Substitutions in a minibinder against a MarR family regulator

A helix-borne tyrosine, offering both an aromatic face and a hydroxyl group, marked the binding site on the target, a MarR family transcriptional regulator from Eubacteriales. Around it lay glutamates, a glutamine-bearing loop, short strands and several nonpolar side chains. All structures and binding effects described here were inferred by computation, and none was observed experimentally.

Target sequence: MMRQPYQLNKLISIIHRHGQRFFDRELFEGVKSGQQFFLVRIYENQGISMQELAGLGYFDKGTVTRAVQQLIDKEYILKETDAKDRRLCHLYTTPKALPQVEEVYEVGRHWNEILMDGLTEQEKEQAAKLLGKMAENAYQSIKNKKVY

Starting binder, 70 residues: MEELKKLAAEFQKKYGLSEKNAKALAKQYLMLLEVQKSISGDDSSLSKKQEENLEKAAEYWAKEYRKEEQ

In silico complex, binder last:
Amino acid sequence: MMRQPYQLNKLISIIHRHGQRFFDRELFEGVKSGQQFFLVRIYENQGISMQELAGLGYFDKGTVTRAVQQLIDKEYILKETDAKDRRLCHLYTTPKALPQVEEVYEVGRHWNEILMDGLTEQEKEQAAKLLGKMAENAYQSIKNKKVY
Amino acid sequence: MEELKKLAAEFQKKYGLSEKNAKALAKQYLMLLEVQKSISGDDSSLSKKQEENLEKAAEYWAKEYRKEEQ
């Protein structure tokens, strides 16, 4: 519960920390909480480069590189060198990754149900809108939004 | 149902896959297409880049299926 009217950081941190624990508990099949984000982002953006993935505004390059390598080691991601520029590589999910992607989506749906418990349909819609605006404001404050 | 059959026949011809694997590929492609639409919004058509990325993904998945058939 907020002790002051404007402690949004505290509430967001509580939701985030418990979300991380929820995903870590519910995902048994070999992706850690941080890895599931990258797996799903690559699935949604087949052919994304390492630079483009890092530039999604969420993570530094070192974190991205480590997570992608772990996913490659598990055979969930393929890395292909660009045919024309051998310094570029493109990331694709493998068929082996599909059950993991589906699990991440299902766990995410379940987490959203938990977060939305006790809210009306109108309140759910408003919460999504407001959180979306706050996410955009955060991106703008960092000035890193040109990726993809 | 009709979309899946049409796409599977197209993929079977395009990638030289068995009927079984062409159907699997078509199903995966349609699923990814639905994911792309949800990211872009309910009323959106795919951008040209999104379409290109889907085609590249289909090529990679077809390559994996073709290895299975050898």

The binder met the site through its second and third helices. Every substitution was made in the binder, and each mutant was built from and compared with the current lead, initially the starting design.

1. Glutamine 28 to asparagine shortened a helix 2 residue that rested against the target's Leu98. For this binder, the substitution was predicted to help binding, and it was carried forward. Asn28 kept the Leu98 contact, while binder Val35 newly reached target Tyr105. The shorter amide may have let the helix settle closer.

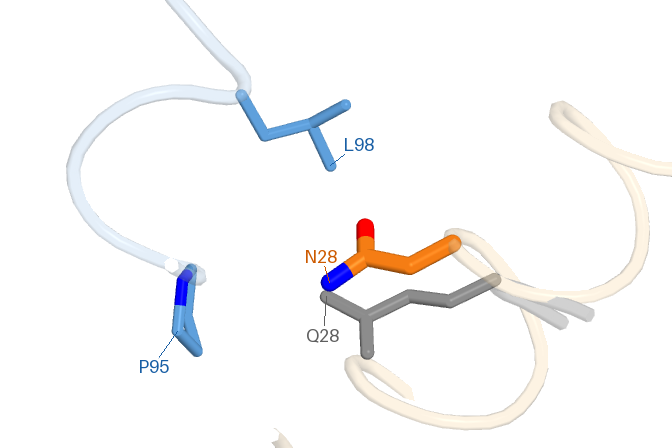
Glutamine 28 to asparagine near target Pro95 and Leu98, with the old side chain in gray, the new one in orange and target residues in blue. Only one of the repeated predictions is pictured each time, with dashes for its possible hydrogen bonds; some don't hold up in repeat predictions, and the text doesn't count them.

2. Serine 38 to glutamate, asparagine 53 to serine and glutamate 64 to methionine were combined. Ser38 had no lasting target contact; in helix 3, Asn53 lay against target Gln46 and hydrogen-bonded to its backbone, and Glu64 touched Pro95. The mutant's predicted binding outperformed the current lead, which it replaced. Glu38 stayed free, Ser53 kept the hydrogen bond, Met64 spread across target Leu78, Thr94 and Pro95, and binder Trp61 reached target Tyr43. Methionine plausibly suited this largely nonpolar patch better than a carboxylate, although its contribution was not isolated.

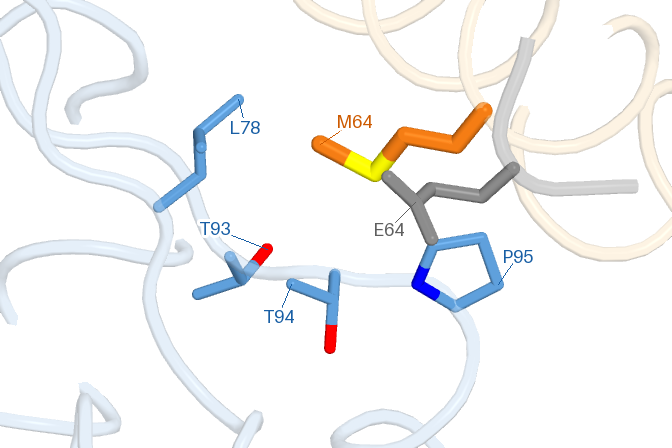
Glutamate 64 to methionine beside target Leu78, Thr93, Thr94 and Pro95.

3. Glutamine 36 to arginine was paired with lysine 63 to isoleucine and tyrosine 65 to histidine. Gln36 hydrogen-bonded to the backbone of target Glu44, Lys63 had no stable partner, and Tyr65 leaned on target Pro95. The substitutions were predicted to weaken binding severely and were dropped. The mutant could not be placed reliably on the target, so no contacts were available to explain the loss.

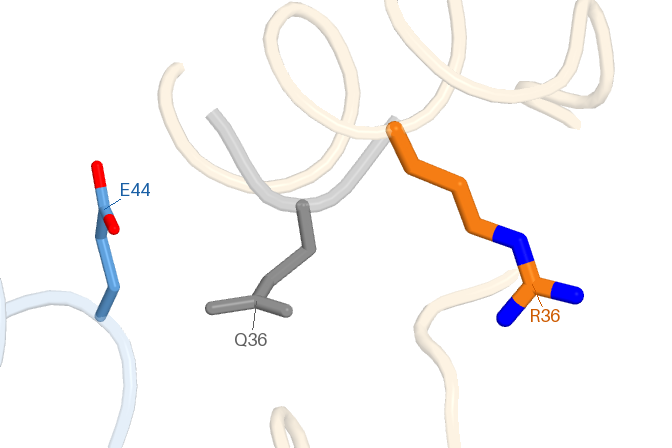
Glutamine 36 to arginine near target Glu44, with the mutant laid onto the earlier design's pose.

4. Glutamine 36 to asparagine, serine 53 to asparagine and methionine 64 to tyrosine altered the backbone hydrogen bonds' donors or acceptors facing target Glu44 and Gln46, and the residue covering Leu78, Thr94 and Pro95. The mutant was expected to lose affinity and was set aside. Asn53 kept its bond, but Asn36 scarcely reached Glu44 and Tyr64 missed Leu78. Binder Leu32, Val35 and Trp61 all lost interactions with target Tyr43. Shorter reach at 36 and a rigid ring at 64 could each have contributed.

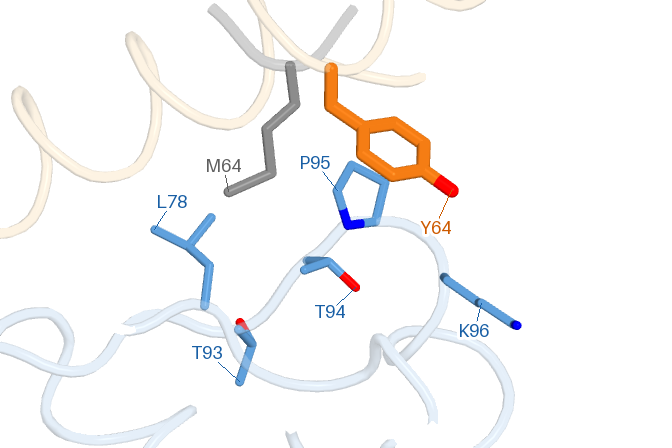
Methionine 64 to tyrosine among target Leu78, Thr93, Thr94, Pro95 and Lys96.

5. Valine 35 to isoleucine enlarged a helix 2 residue that contacted target Tyr43 and Tyr105. It was predicted to be unfavorable for binding and was not kept. Ile35 added a contact with Glu44, but binder Lys56 left target Tyr92. The extra carbon may have nudged the helices in this particular lead, though the contacts offered no clear explanation.

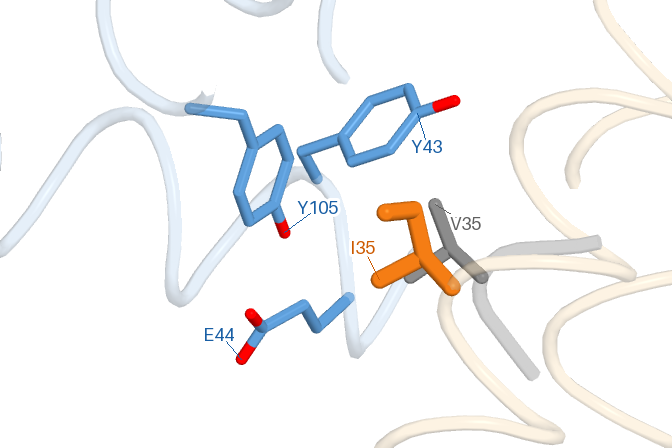
Valine 35 to isoleucine beside target Tyr43, Glu44 and Tyr105.

6. Methionine 31 to phenylalanine, alanine 57 to glycine and tyrosine 60 to serine came together. Met31, in helix 2, touched target Glu102 and Tyr105; in helix 3, Ala57 touched Gln46, and Tyr60 covered Leu78, Glu80 and Tyr92. For this binder, the set was predicted to help binding greatly, and the mutant became the current lead. Phe31 extended to Tyr43 and Leu98 while holding both earlier contacts, and binder Asn28 formed backbone and side-chain hydrogen bonds to Tyr43. Gly57 only grazed Gln46, and Ser60 retained just Tyr92. The ring probably filled a hydrophobic hollow while the smaller residues allowed a closer approach, but these effects were not separated.

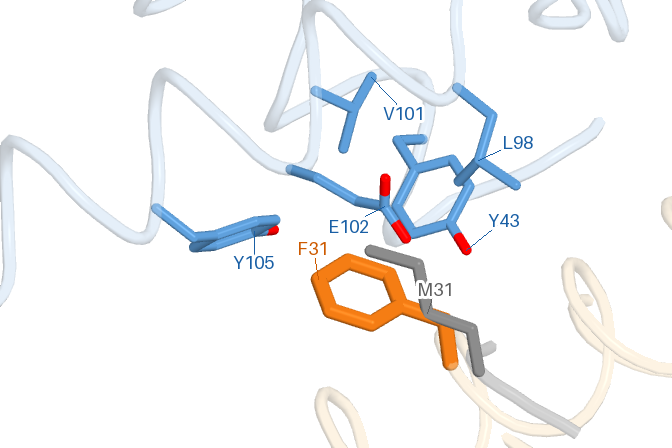
Methionine 31 to phenylalanine among target Tyr43, Leu98, Val101, Glu102 and Tyr105.

7. Valine 35 to isoleucine was combined with serine 47 to threonine and lysine 56 to arginine. Val35 now lay against target Glu44 and Tyr105, loop residue Ser47 made no regular contact, and Lys56 touched target Gln46. The mutant's computed binding paralleled the current lead, which stayed in place. Ile35 held only Tyr105, Thr47 remained free, and Arg56 added a hydrogen bond to the Gln46 backbone. These minor changes apparently amounted to little.

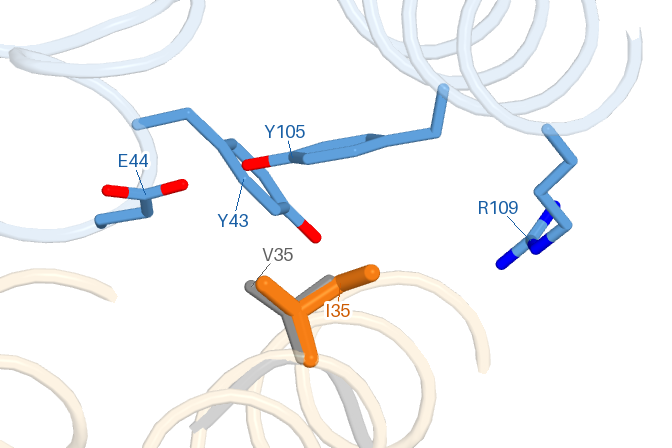
Valine 35 to isoleucine near target Tyr43, Glu44, Tyr105 and Arg109.

8. Lysine 63 to arginine changed a helix 3 residue that by now formed a salt bridge with target Glu80. It had no appreciable predicted effect on binding, and lysine was retained. Arg63 made the same bridge, suggesting that either positive group served.

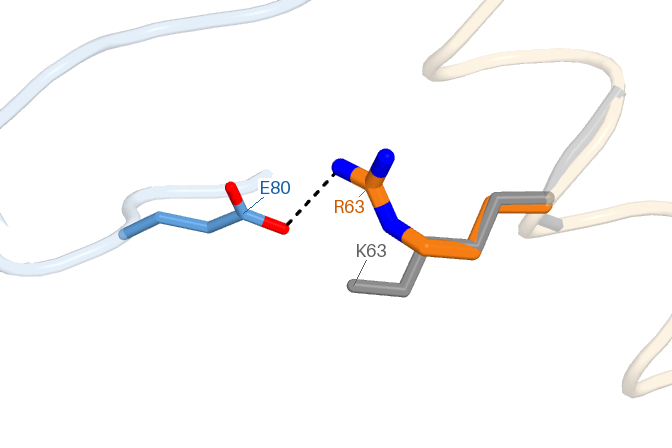
Lysine 63 to arginine opposite target Glu80.

9. Lysine 56 to arginine was tested alone, at the contact with target Gln46. The mutant was expected to keep the affinity of the current lead and was not adopted. Arg56 lay against Gln46, this time without a hydrogen bond. Both long side chains seemed to cover the loop equally well.

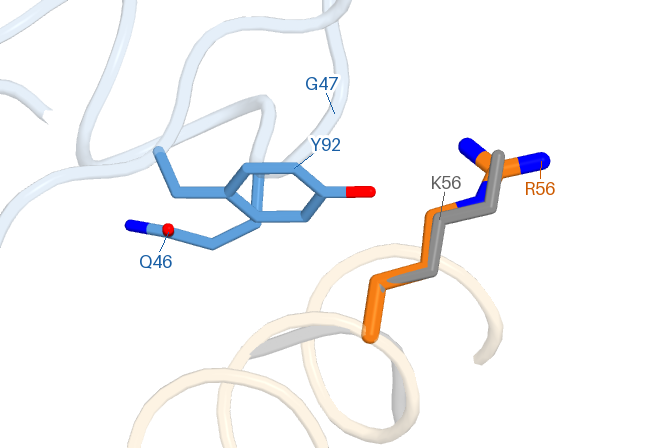
Lysine 56 to arginine near target Gln46, Gly47 and Tyr92.

10. Phenylalanine 31 to leucine was joined by methionine 64 to valine and tyrosine 65 to phenylalanine. Phe31 spanned target Tyr43, Leu98, Glu102 and Tyr105, Met64 covered Leu78, Thr94 and Pro95, and Tyr65 touched Pro95. The combination was computed to be unfavorable for binding and was discarded. Leu31 reached only Glu102, Val64 and Phe65 only Pro95, and the backbones of binder Asn28 and Leu32 lost their hydrogen bonds to Tyr43. The smaller residues at 31 and 64 likely left both patches underfilled.

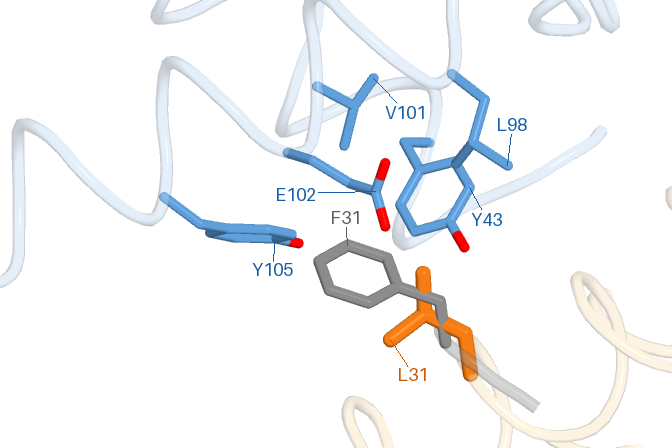
Phenylalanine 31 to leucine among target Tyr43, Leu98, Val101, Glu102 and Tyr105.

11. Valine 35 to isoleucine was made singly, where valine touched target Glu44 and Tyr105. For this binder, it was predicted to be binding-neutral, and valine remained. Ile35 kept Tyr105 but not Glu44, and binder Glu38 gained a salt bridge to target Arg109. Comparison with mutant 5 suggested that tolerance of isoleucine depended on the surrounding residues.

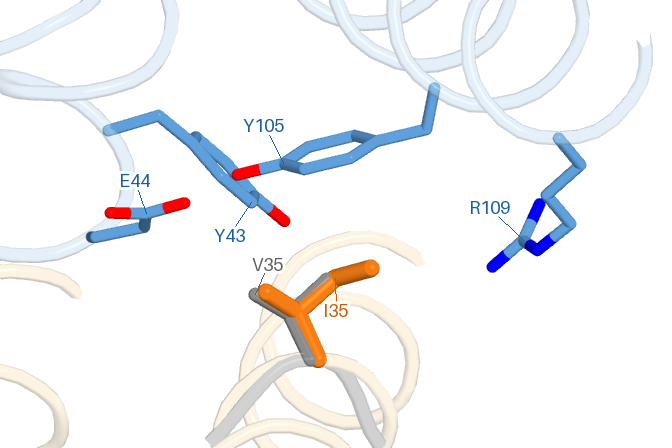
Valine 35 to isoleucine with target Tyr43, Glu44, Tyr105 and Arg109.

12. Leucine 32 to methionine replaced a helix 2 residue that pressed against target Tyr43 and hydrogen-bonded to it through the binder backbone. In modelled binding, the mutant underperformed the current lead, and it was dropped. Met32 preserved both interactions and reached target Gln46, while binder Trp61 lost its own Gln46 contact. The longer chain may have intruded on space the tryptophan used.

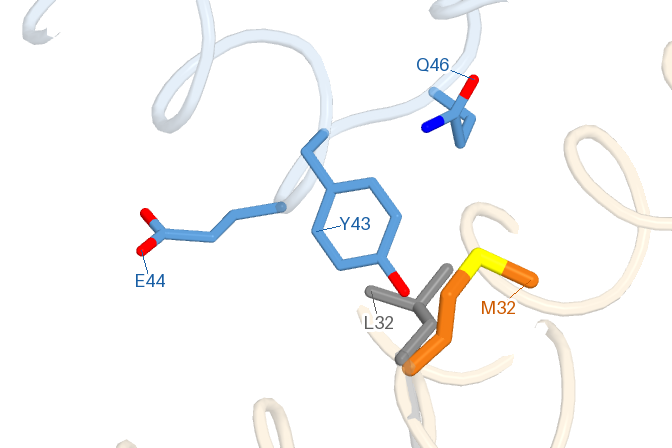
Leucine 32 to methionine beside target Tyr43, Glu44 and Gln46.

13. Phenylalanine 31 to valine, serine 60 to tyrosine and lysine 63 to arginine altered the ring beside target Tyr43, the contact with Tyr92 and the bridge to Glu80. Together they were predicted to weaken binding sharply, and none was kept. Val31 only brushed Tyr43, Leu98 and Glu102. Tyr60 added Leu78 and Arg63 held the bridge, but binder Lys56 left target Gln46. Since Arg63 alone had been neutral, the emptied hollow at 31, the bulk at 60, or both were the likely cause.

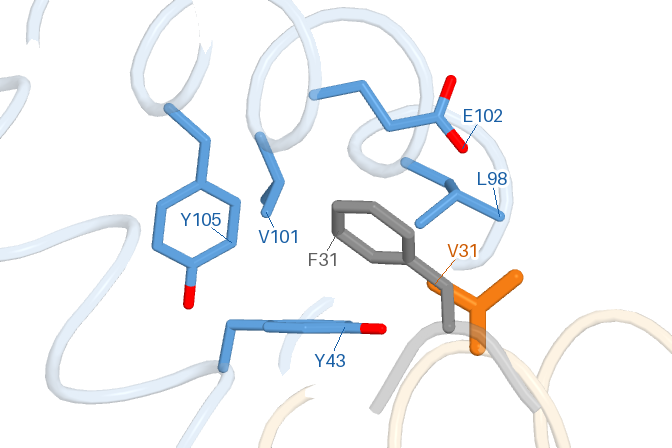
Phenylalanine 31 to valine among target Tyr43, Leu98, Val101, Glu102 and Tyr105.

14. Leucine 32 to glycine, serine 53 to alanine and tyrosine 65 to phenylalanine were combined. Leu32 lay on target Tyr43, Ser53 touched Asn45 and hydrogen-bonded to the Glu44 and Gln46 backbones, and Tyr65 met Pro95. The mutant was expected to lose affinity and was not pursued. Gly32 kept only its backbone bond, Ala53 made no hydrogen bonds, and Phe65 stayed on Pro95. Binder Trp61 also left Tyr43. Removing the leucine side chain and the serine hydroxyl plausibly loosened the center of the interface.

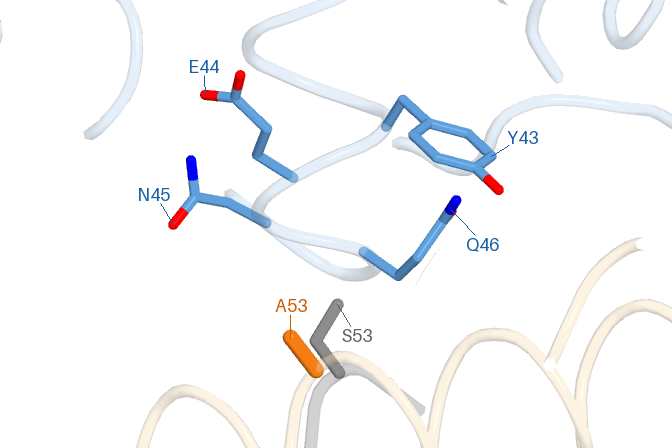
Serine 53 to alanine near target Tyr43, Glu44, Asn45 and Gln46.

15. Glutamine 36 to phenylalanine replaced the amide bonded to the backbone of target Glu44. It was computed to be neutral for binding, and glutamine stayed. Phe36 lay against Glu44, and binder Glu38 bridged to target Arg109. These contacts may have offset the missing hydrogen bond.

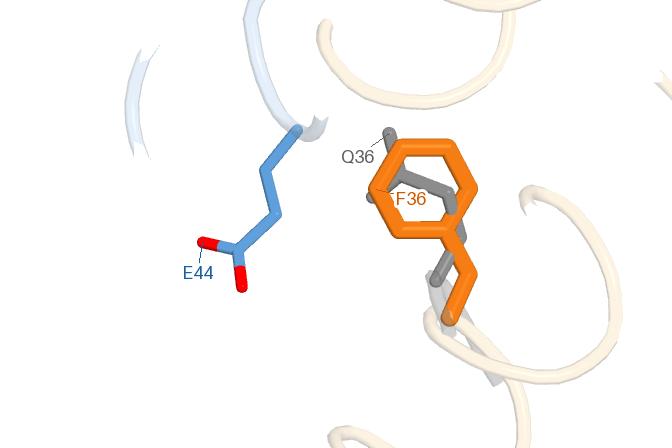
Glutamine 36 to phenylalanine beside target Glu44.

16. Serine 44 to aspartate changed a binder loop residue with no persistent target contact. For this binder, it was modelled as binding-neutral and was not carried forward. Asp44 also stayed clear of the target, presumably too distant for its charge to matter.

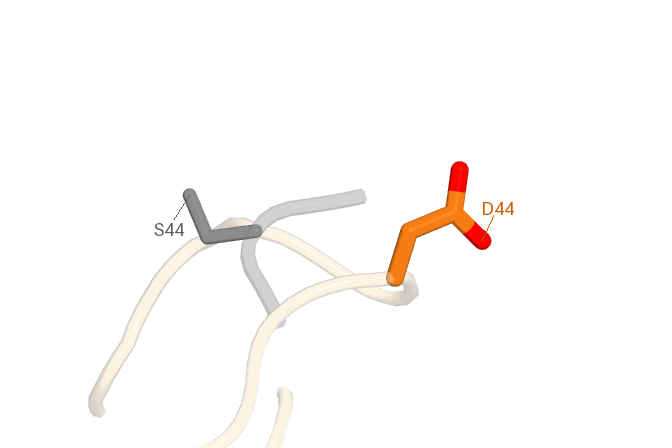
Serine 44 to aspartate, with the old binder laid onto the new pose and no target residue near enough to draw.

17. Leucine 32 to phenylalanine, isoleucine 39 to valine and lysine 63 to leucine changed residues engaging target Tyr43, Glu44 and Glu80, respectively. The mutant's predicted binding fell far below that of the current lead, which was retained. Phe32 kept Tyr43 and added Glu44, but Val39 hardly reached Glu44 and Leu63 could form no salt bridge. Binder Val35 left Glu44, and Trp61 left target Pro95. Crowding at 32, shorter reach at 39 and the missing charge might all have contributed.

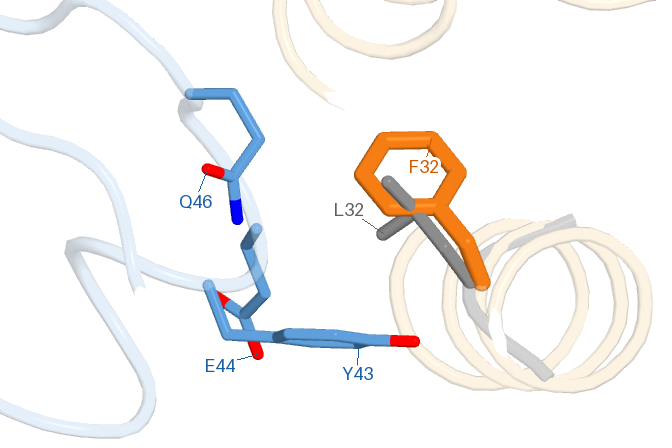
Leucine 32 to phenylalanine beside target Tyr43, Glu44 and Gln46.

18. Leucine 32 to phenylalanine was combined with valine 35 to leucine and tyrosine 65 to phenylalanine. Leu32 contacted target Tyr43, Val35 met Glu44 and Tyr105, and Tyr65 met Pro95. The substitutions were predicted to weaken binding greatly and were discarded. The binder shifted, with Phe32 and Leu35 both against Tyr43 and Phe65 still on Pro95. Position 32 lost its backbone hydrogen bond, binder Gln36 and Ile39 lost their interactions with Glu44, and Lys56 left Gln46. The added bulk probably displaced helix 2.

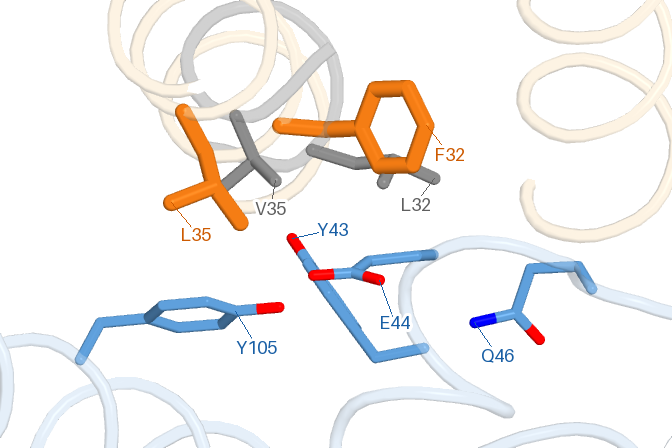
Leucine 32 to phenylalanine and valine 35 to leucine near target Tyr43, Glu44, Gln46 and Tyr105.

Mutant 6 was the best design overall, carrying the substitutions of mutants 1, 2 and 6. Its interface was modelled with confidence, and its predicted binding far exceeded that of the starting design.

Final binder: MEELKKLAAEFQKKYGLSEKNAKALAKNYLFLLEVQKEISGDDSSLSKKQEESLEKGAESWAKMYRKEEQ

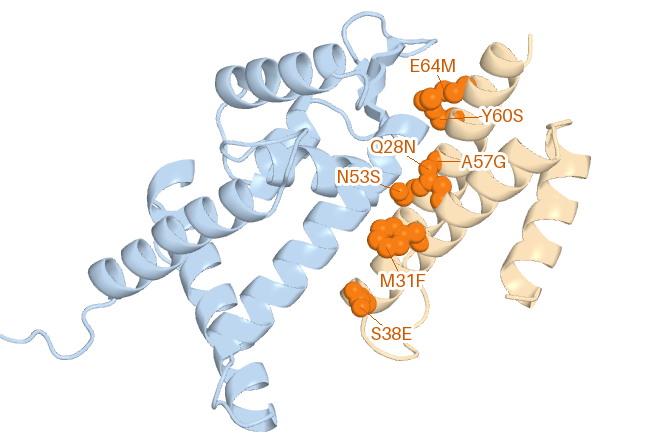
The final complex, with the target in pale blue, the binder in pale orange and side chains differing from the start as orange spheres.

The predictions favored a binder built around target Tyr43, with hydrogen bonds from binder Asn28 and the Leu32 backbone, and nonpolar cover from Phe31, Leu32 and Trp61. They pointed to an aromatic ring at 31, reaching target Leu98, Glu102 and Tyr105, flanked by leucine at 32 and compact valine at 35. Along target Glu44 to Gln46, they favored a small hydrogen-bonding residue at 53 and sufficient reach at 36 and 39. Helix 3 fared best with small residues at 57 and 60, a positive charge at 63 facing target Glu80, and flexible methionine at 64 over Leu78, Thr94 and Pro95. Several of these preferences rested on combined substitutions.

Designs that shrank positions 31, 36, 39 or 64, replaced Leu32, or removed the hydroxyl at 53 or the charge at 63 were all predicted to bind less well. Exchanging lysine for arginine or altering the binder's loop brought no computed benefit.